Substitutions in a minibinder against a Flammeovirgaceae tetratricopeptide repeat protein

This site posed a problem of mixed chemistry. Exposed leucine, isoleucine and proline side chains lay among lysines and arginines, so a binder had to cover nonpolar surface while accommodating the positive charges around it. The target was a tetratricopeptide repeat protein from Flammeovirgaceae, possibly a single domain of it, and the binder had 63 residues in three helices.

Target sequence: MNNEKKLKINELFGQLKQVTDQEQIKEIESTILSLWLHSDNTSIEGLMAEGMEQMKESQYTEALDTFGRVIKMDPLYVEGWNKRAIVYYLRGEFKRAMNDIQRALIIEPRHFAAMSGMANIYREVLAYKRALGVLERMTQISPHRQTLDEQIRALKEKI

Starting binder: SEIERIAEDIEEAFEAYFEADPDDKKERKRLFERIYDLFKELFKASGADEESLVEGMQVFEEQ

Computed backbone of the complex, before any changes:
């Protein structure tokens, strides 16, 4: 990831600390996700588009192979790990999904989409205290997102 | 390639870390430090800035 892109992403995370309008928060988060998804490598861009279409069509075996090829080409491209984790999650392969999520979070510790996947897995396996810990970390990144507060309150009732 | 070799070593270290006895604190610390060293090698070999790696490893450790 180049320095100009890193600076833009850091600015957007700074905005998440200040903005309270929920639609603006969604737009900022969407922009960050788009910046993470973009790659200057046209082969990675093509494979990512192919893998995402395969996911949409429930072609999960194909999508795993496609995202696996992305990961081999650039093991620091975080969206390869994040997207493959989603496919593993949709297949119910939670250990493999968690492995890929953890790789994504080592590379990008502010990857809120990967954190959301982690919290979802913890809830699926009834690990509510761990799910709560993930959600609380997400509030440190996006403190004014109201849906996080709602999820935290609901989860505390189960503990 | 060097990047591929390092990535394969990371896979093996992760497998060992998840297979290790969670109560064996010495072995888990050794495997954690190996994972960290391998990621430092990967960032260096890739020409990537490792500024966020300390935080990323802390998030992983808190699992």
């Amino acid at each position: 990831m180049n320095n100009e892109k890193k600076l833009k992403i850091n600015e957007l995370f700074g905005q998440l600390k200040q903005v309270t309008d929920q639609e603006q928060i969604k737009e900022i988060e969407s922009t960050i996700l788009s910046l993470w998804l973009h790659s200057d490598n046209t082969s990675i861009e093509g494979l990512m588009a192919e893998g995402m279409e395969q996911m949409k069509e429930s072609q999960y075996t194909e999508a795993l192979d496609t995202f696996g090829r992305v990961i081999k080409m650039d093991p620091l491209y975080v969206e390869g790990w994040n997207k493959r984790a989603i496919v593993y999650y949709l297949r119910g392969e939670f250990k493999r999904a968690m492995n890929d999520i953890q790789r994504a979070l080592i590379i990008e510790p502010r990857h809120f989409a990967a954190m959301s996947g982690m919290a979802n897995i913890y809830r699926e396996v009834l690990a509510y205290k761990r799910a709560l810990g993930v959600l609380e970390r997400m509030t440190q990144i996006s403190p004014h997102r109201q849906t996080l507060d709602e999820q935290i309150r609901a989860l505390k009732e189960k503990i | 390639s060097e990047i591929e070799r390092i990535a394969e070593d990371i896979e093996e270290a992760f497998e060992a870390y998840f297979e290790a006895d969670p109560d064996d604190k010495k072995e888990r610390k050794r495997l954690f430090e190996r994972i960290y060293d391998l990621f430092k090698e990967l960032f260096k070999a890739s020409g990537a800035d490792e500024e966020s790696l300390v935080e990323g490893m802390q998030v992983f450790e808190e699992q």

All structures were predicted, and every binding outcome was computed from them rather than measured. Each step made one or two substitutions in the running best and was compared with it.

For F to K at position 18, the model expected binding to fall sharply. In the binder's first helix, F18 had rested against target N99 and Q102, and the lysine variant could not be placed reliably. A positive charge may have been unwelcome so near target K95.

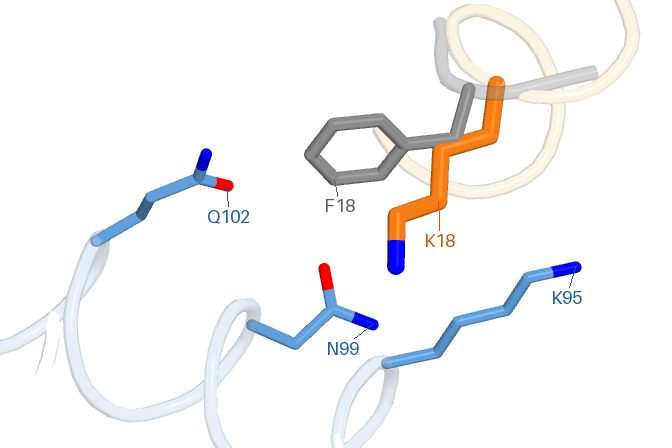
F to K at position 18, laid onto the earlier pose near target K95, N99 and Q102, with the old side chain gray, the new one orange and target residues blue. In every panel, a dashed line is a polar contact in that particular model; only those that persist from model to model count as bonds in the text.

With E to Y at position 55, the binder was expected to bind much less tightly. The tyrosine touched target P109 as the glutamate had, but binder V59, further along the third helix, lost target L105. The bulky ring may have disturbed how that helix lay.

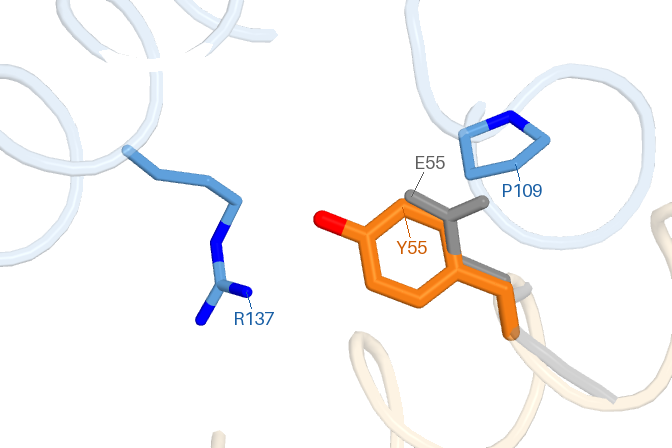
E to Y at position 55, with target P109 and R137.

Scoring F to L at position 14 suggested far poorer binding. Binder F14 had packed against target R103 and I106, and no dependable pose emerged with leucine. The smaller side chain probably could not replace a flat ring spanning both residues.

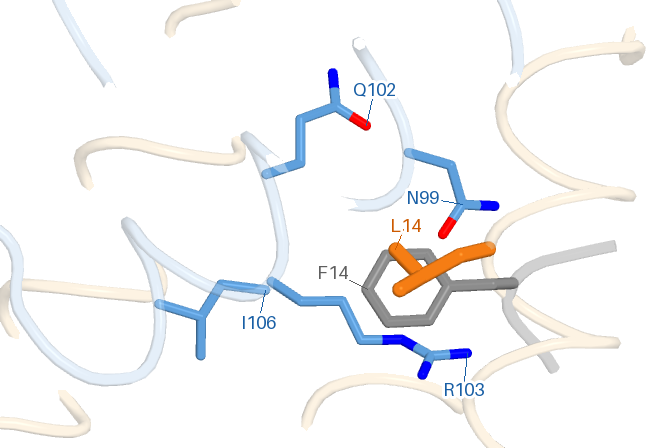
F to L at position 14, with target N99, Q102, R103 and I106.

For A to Q at position 7, the model expected binding to rise. The alanine, in the first helix, had made no lasting contact. Glutamine reached target P75 and hydrogen-bonded to target R103, which binder I10 and F39 now also touched. Its length and polar tip apparently suited this mixed surface, and the variant became the running best.

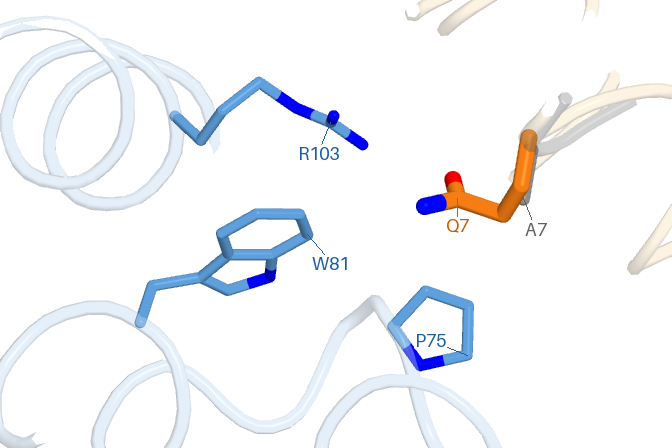
A to Q at position 7, with target P75, W81 and R103.

With E to R at position 4 and F to V at position 60, the binder was expected to bind much less tightly. Binder E4 had grazed target K72, whereas arginine held no contact. Valine kept the phenylalanine's partners, target Q102 and I106, but the pose moved and binder I10 left target R103. Charge repulsion, lost bulk or both could have been responsible.

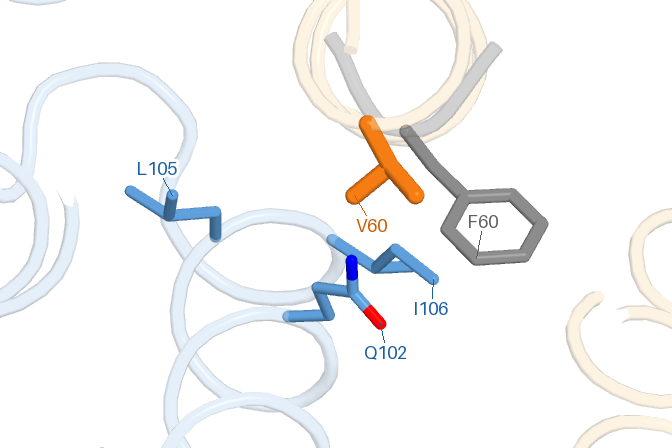
F to V at position 60, with target Q102, L105 and I106.

Scoring Q to T at position 7 with L to V at position 42 suggested far poorer binding. Threonine kept target P75 but lacked the hydrogen bond to target R103, which also lost binder I10. In the second helix, L42 had packed on target L76, while valine only brushed it and P75. Both replacements may have been too short, though neither was tested alone.

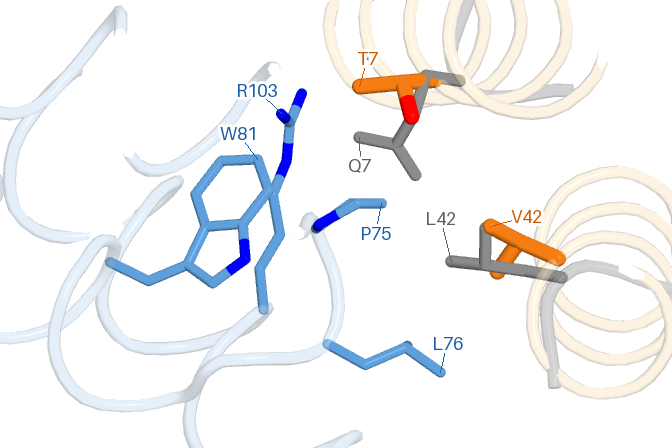
Q to T at position 7 and L to V at position 42, with target P75, L76, W81 and R103.

For F to E at position 18 with F to Y at position 39, the model expected binding to rise sharply. Position 18 traded packing on target Q102 for a salt bridge with target K95. Binder Y39 kept target I106 but not R103. Binder Q7 and I10 also gave up their R103 interactions, while Q7 gained target W81. The salt bridge fitted the earlier result with lysine, suggesting that charge mattered at position 18, but credit could not be divided between the substitutions. Both entered the running best.

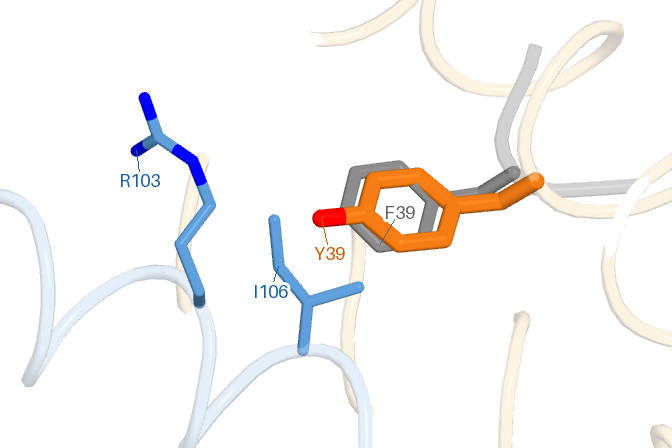
F to Y at position 39, with target R103 and I106.

With F to Y at position 43 and S to Q at position 52, the binder was expected to bind much less tightly. Binder F43 had lain against target L76, and binder S52 against target P109. The variant had no reliable pose. A hydroxyl may have been awkward beside the leucine, but this pair could not establish that.

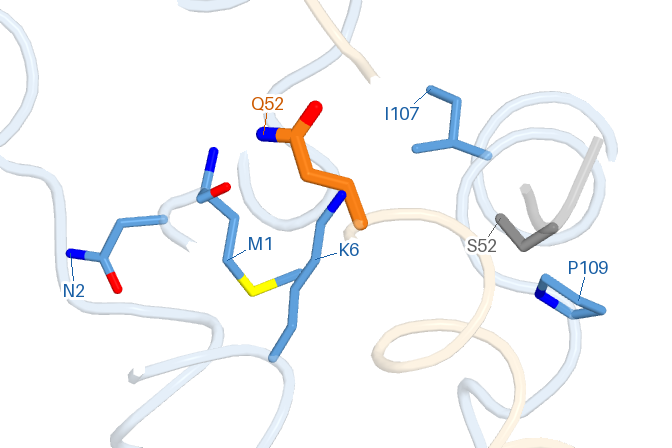
S to Q at position 52, laid onto the earlier pose near target K6, I107 and P109.

Scoring E to D at position 11 suggested far poorer binding. Binder E11 had formed a salt bridge with target R103, while aspartate found no stable partner. The pose shifted, separating binder Q7 from target W81 and binder E18 from target K95. The charge was unchanged, so the shorter reach was the likely cause.

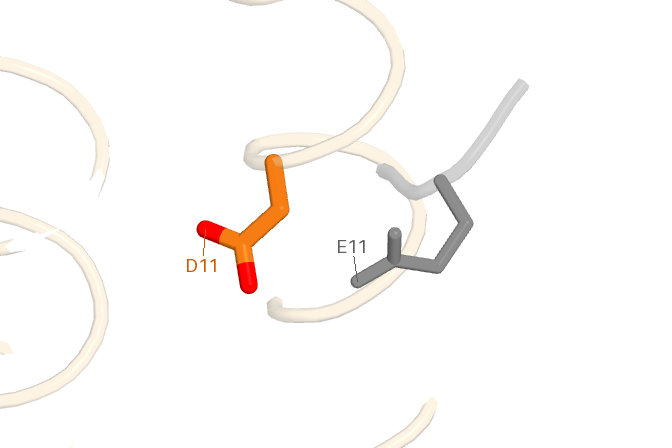
E to D at position 11, with the old binder laid onto the new pose and no target residue near enough to draw.

For E to D at position 62, the model expected binding to fall steeply. Near the end of the third helix, E62 had paired with target R137. Aspartate lost that salt bridge and the binder moved, again suggesting that an acid needed enough length to meet its arginine.

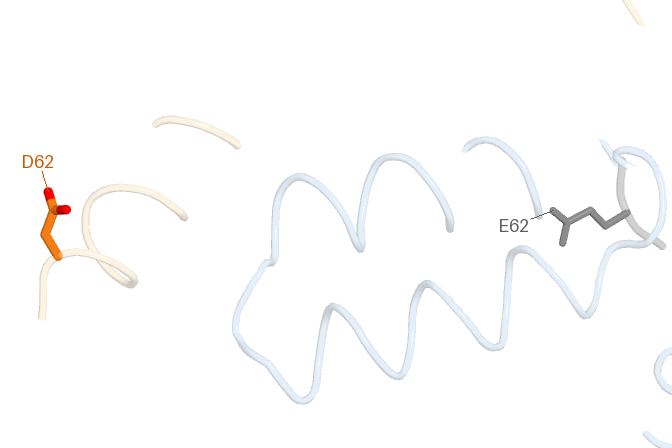
E to D at position 62, with the old binder laid onto the new pose and no target residue near enough to draw.

With A to L at position 48, the binder was expected to bind much less tightly. This loop alanine had only skimmed target L76, and the leucine variant could not be placed with confidence. There may have been no room for a larger side chain.

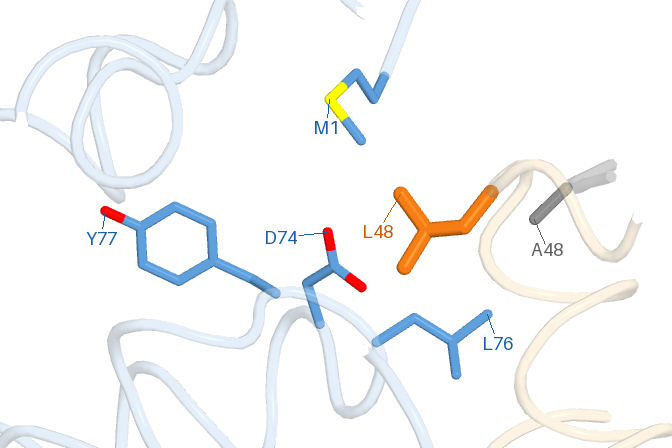
A to L at position 48, laid onto the earlier pose near target D74, L76 and Y77.

Scoring D to E at position 9 with Q to L at position 63 suggested far poorer binding. Binder D9 had made no consistent contact, while the terminal Q63 had packed on target M118 and hydrogen-bonded to target Y122. No trustworthy pose remained to show which substitution mattered.

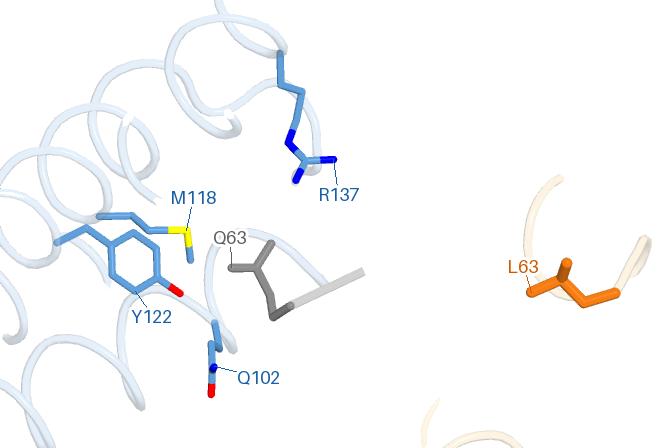
Q to L at position 63, laid onto the earlier pose near target M118, Y122 and R137.

For E to D at position 19 with S to Q at position 52, the model expected binding to hold roughly steady. Neither acid at position 19 engaged the target. Binder Q52 kept target P109 and added a hydrogen bond to target E108, without evident benefit, so the running best stayed. This tolerance made Y43 the likelier culprit in the earlier pairing with Q52.

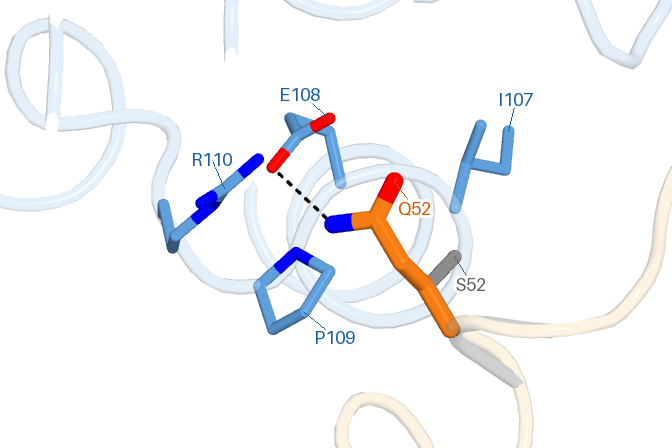
S to Q at position 52, with target I107, E108, P109 and R110.

With F to Y at position 43 and Q to L at position 63, the binder was expected to bind much less tightly. In a displaced pose, binder Y43 left target L76 and only grazed I106. Binder L63 exchanged target M118 and Y122 for a faint contact with R130, and binder Q7 lost target W81. Suspicion again fell on Y43, although it was never tested alone.

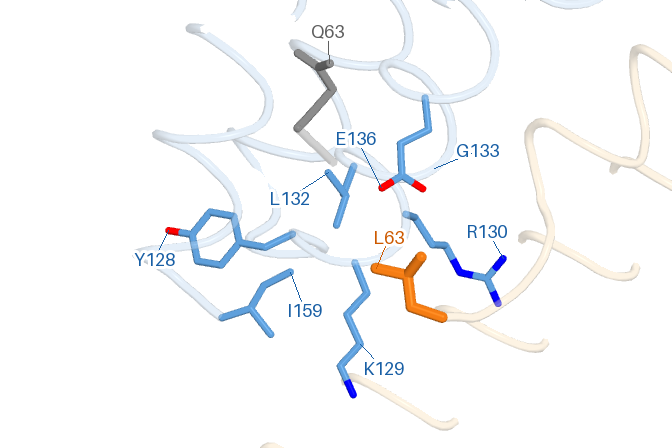
Q to L at position 63, with the old binder laid onto the new pose near target K129, R130 and G133.

Scoring Y to L at position 39 with S to V at position 46 suggested far poorer binding. In the second helix, Y39 had covered target I106 and S46 had lightly touched target L76. The variant lacked a credible pose. Removing the ring or placing a branched side chain in the helix might each have contributed.

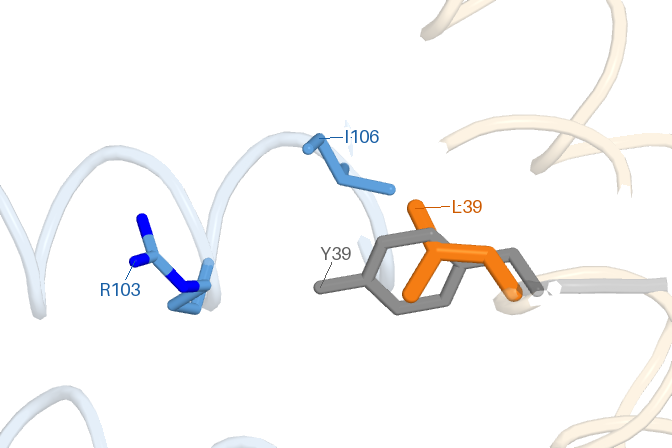
Y to L at position 39, laid onto the earlier pose near target R103 and I106.

For S to K at position 46 alone, the model expected binding to fall sharply. The serine's light touch on target L76 gave way to an uncertain pose, and the contacts offered no explanation.

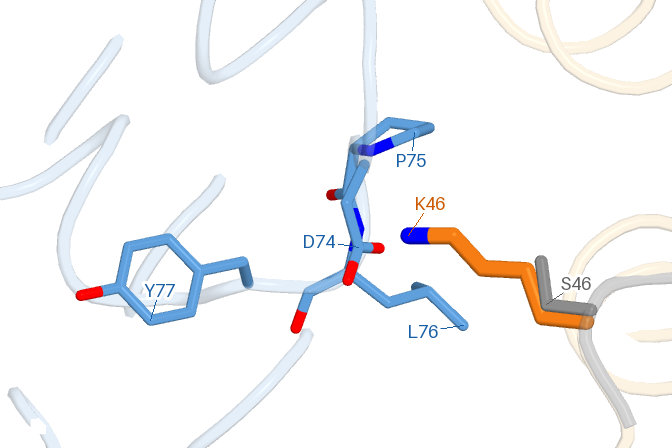
S to K at position 46, laid onto the earlier pose near target D74, P75, L76 and Y77.

With S to K at position 46 and Q to L at position 63, the binder was expected to bind about as tightly as the running best. Binder K46 packed on target L76 and formed a salt bridge with D74. Binder L63 touched target M118 and V134 and held Y122 through a backbone hydrogen bond. Binder V59 gained target P109, while binder Q7 lost target W81. Both substitutions were thus tolerable together, for reasons that remained unclear given their earlier results, and neither was kept.

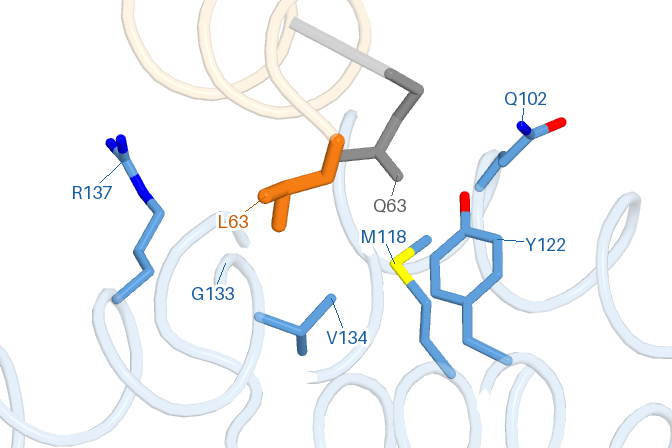
Q to L at position 63, with target M118, Y122, V134 and R137.

Scoring E to Q at position 55 suggested essentially unchanged binding. Glutamine packed on target P109 just as glutamate had. Taken with the tyrosine result, this implied that size and shape mattered more here than charge. The running best kept E55.

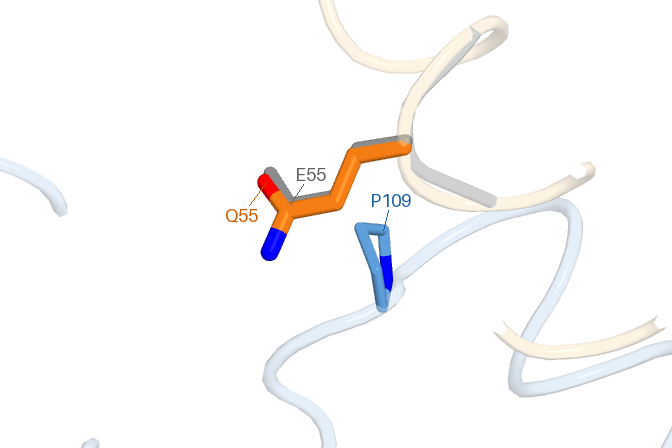
E to Q at position 55, with target P109.

The best design overall carried A to Q at position 7, F to E at position 18 and F to Y at position 39. Its interface was modelled with confidence, and it was predicted to bind far better than the start.

Final binder: SEIERIQEDIEEAFEAYEEADPDDKKERKRLFERIYDLYKELFKASGADEESLVEGMQVFEEQ

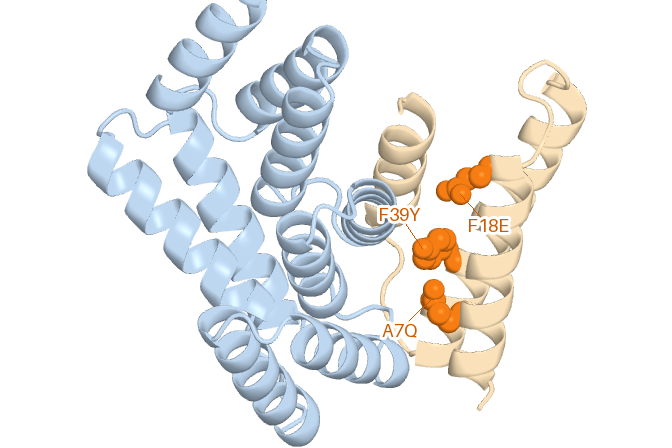
The final complex, with the target pale blue, the binder pale orange and side chains that differ from the start as orange spheres.

The predictions favored a nonpolar center flanked by acids that reached the target's positive charges. Binder F14, Y39, M57 and F60 covered target I106, and binder L42 and F43 covered target L76. The ring at position 14 had the most direct support, while the case for bulk at 39, 42 and 60, and against a hydroxyl at 43, rested on paired substitutions. Glutamine was preferred to alanine at position 7, beside target P75 and W81.

Binder E11 and E62 needed the full length of glutamate for target R103 and R137. Binder E18, adopted together with Y39, paired with target K95, and the untested binder D49 paired with target K6. The predictions argued against shortening E11 or E62, and against lysine at position 18, leucine at 48 or tyrosine at 55. Positions 46 and 63 depended on the accompanying substitution, and extra polar contacts from 46 or 52 brought no predicted gain.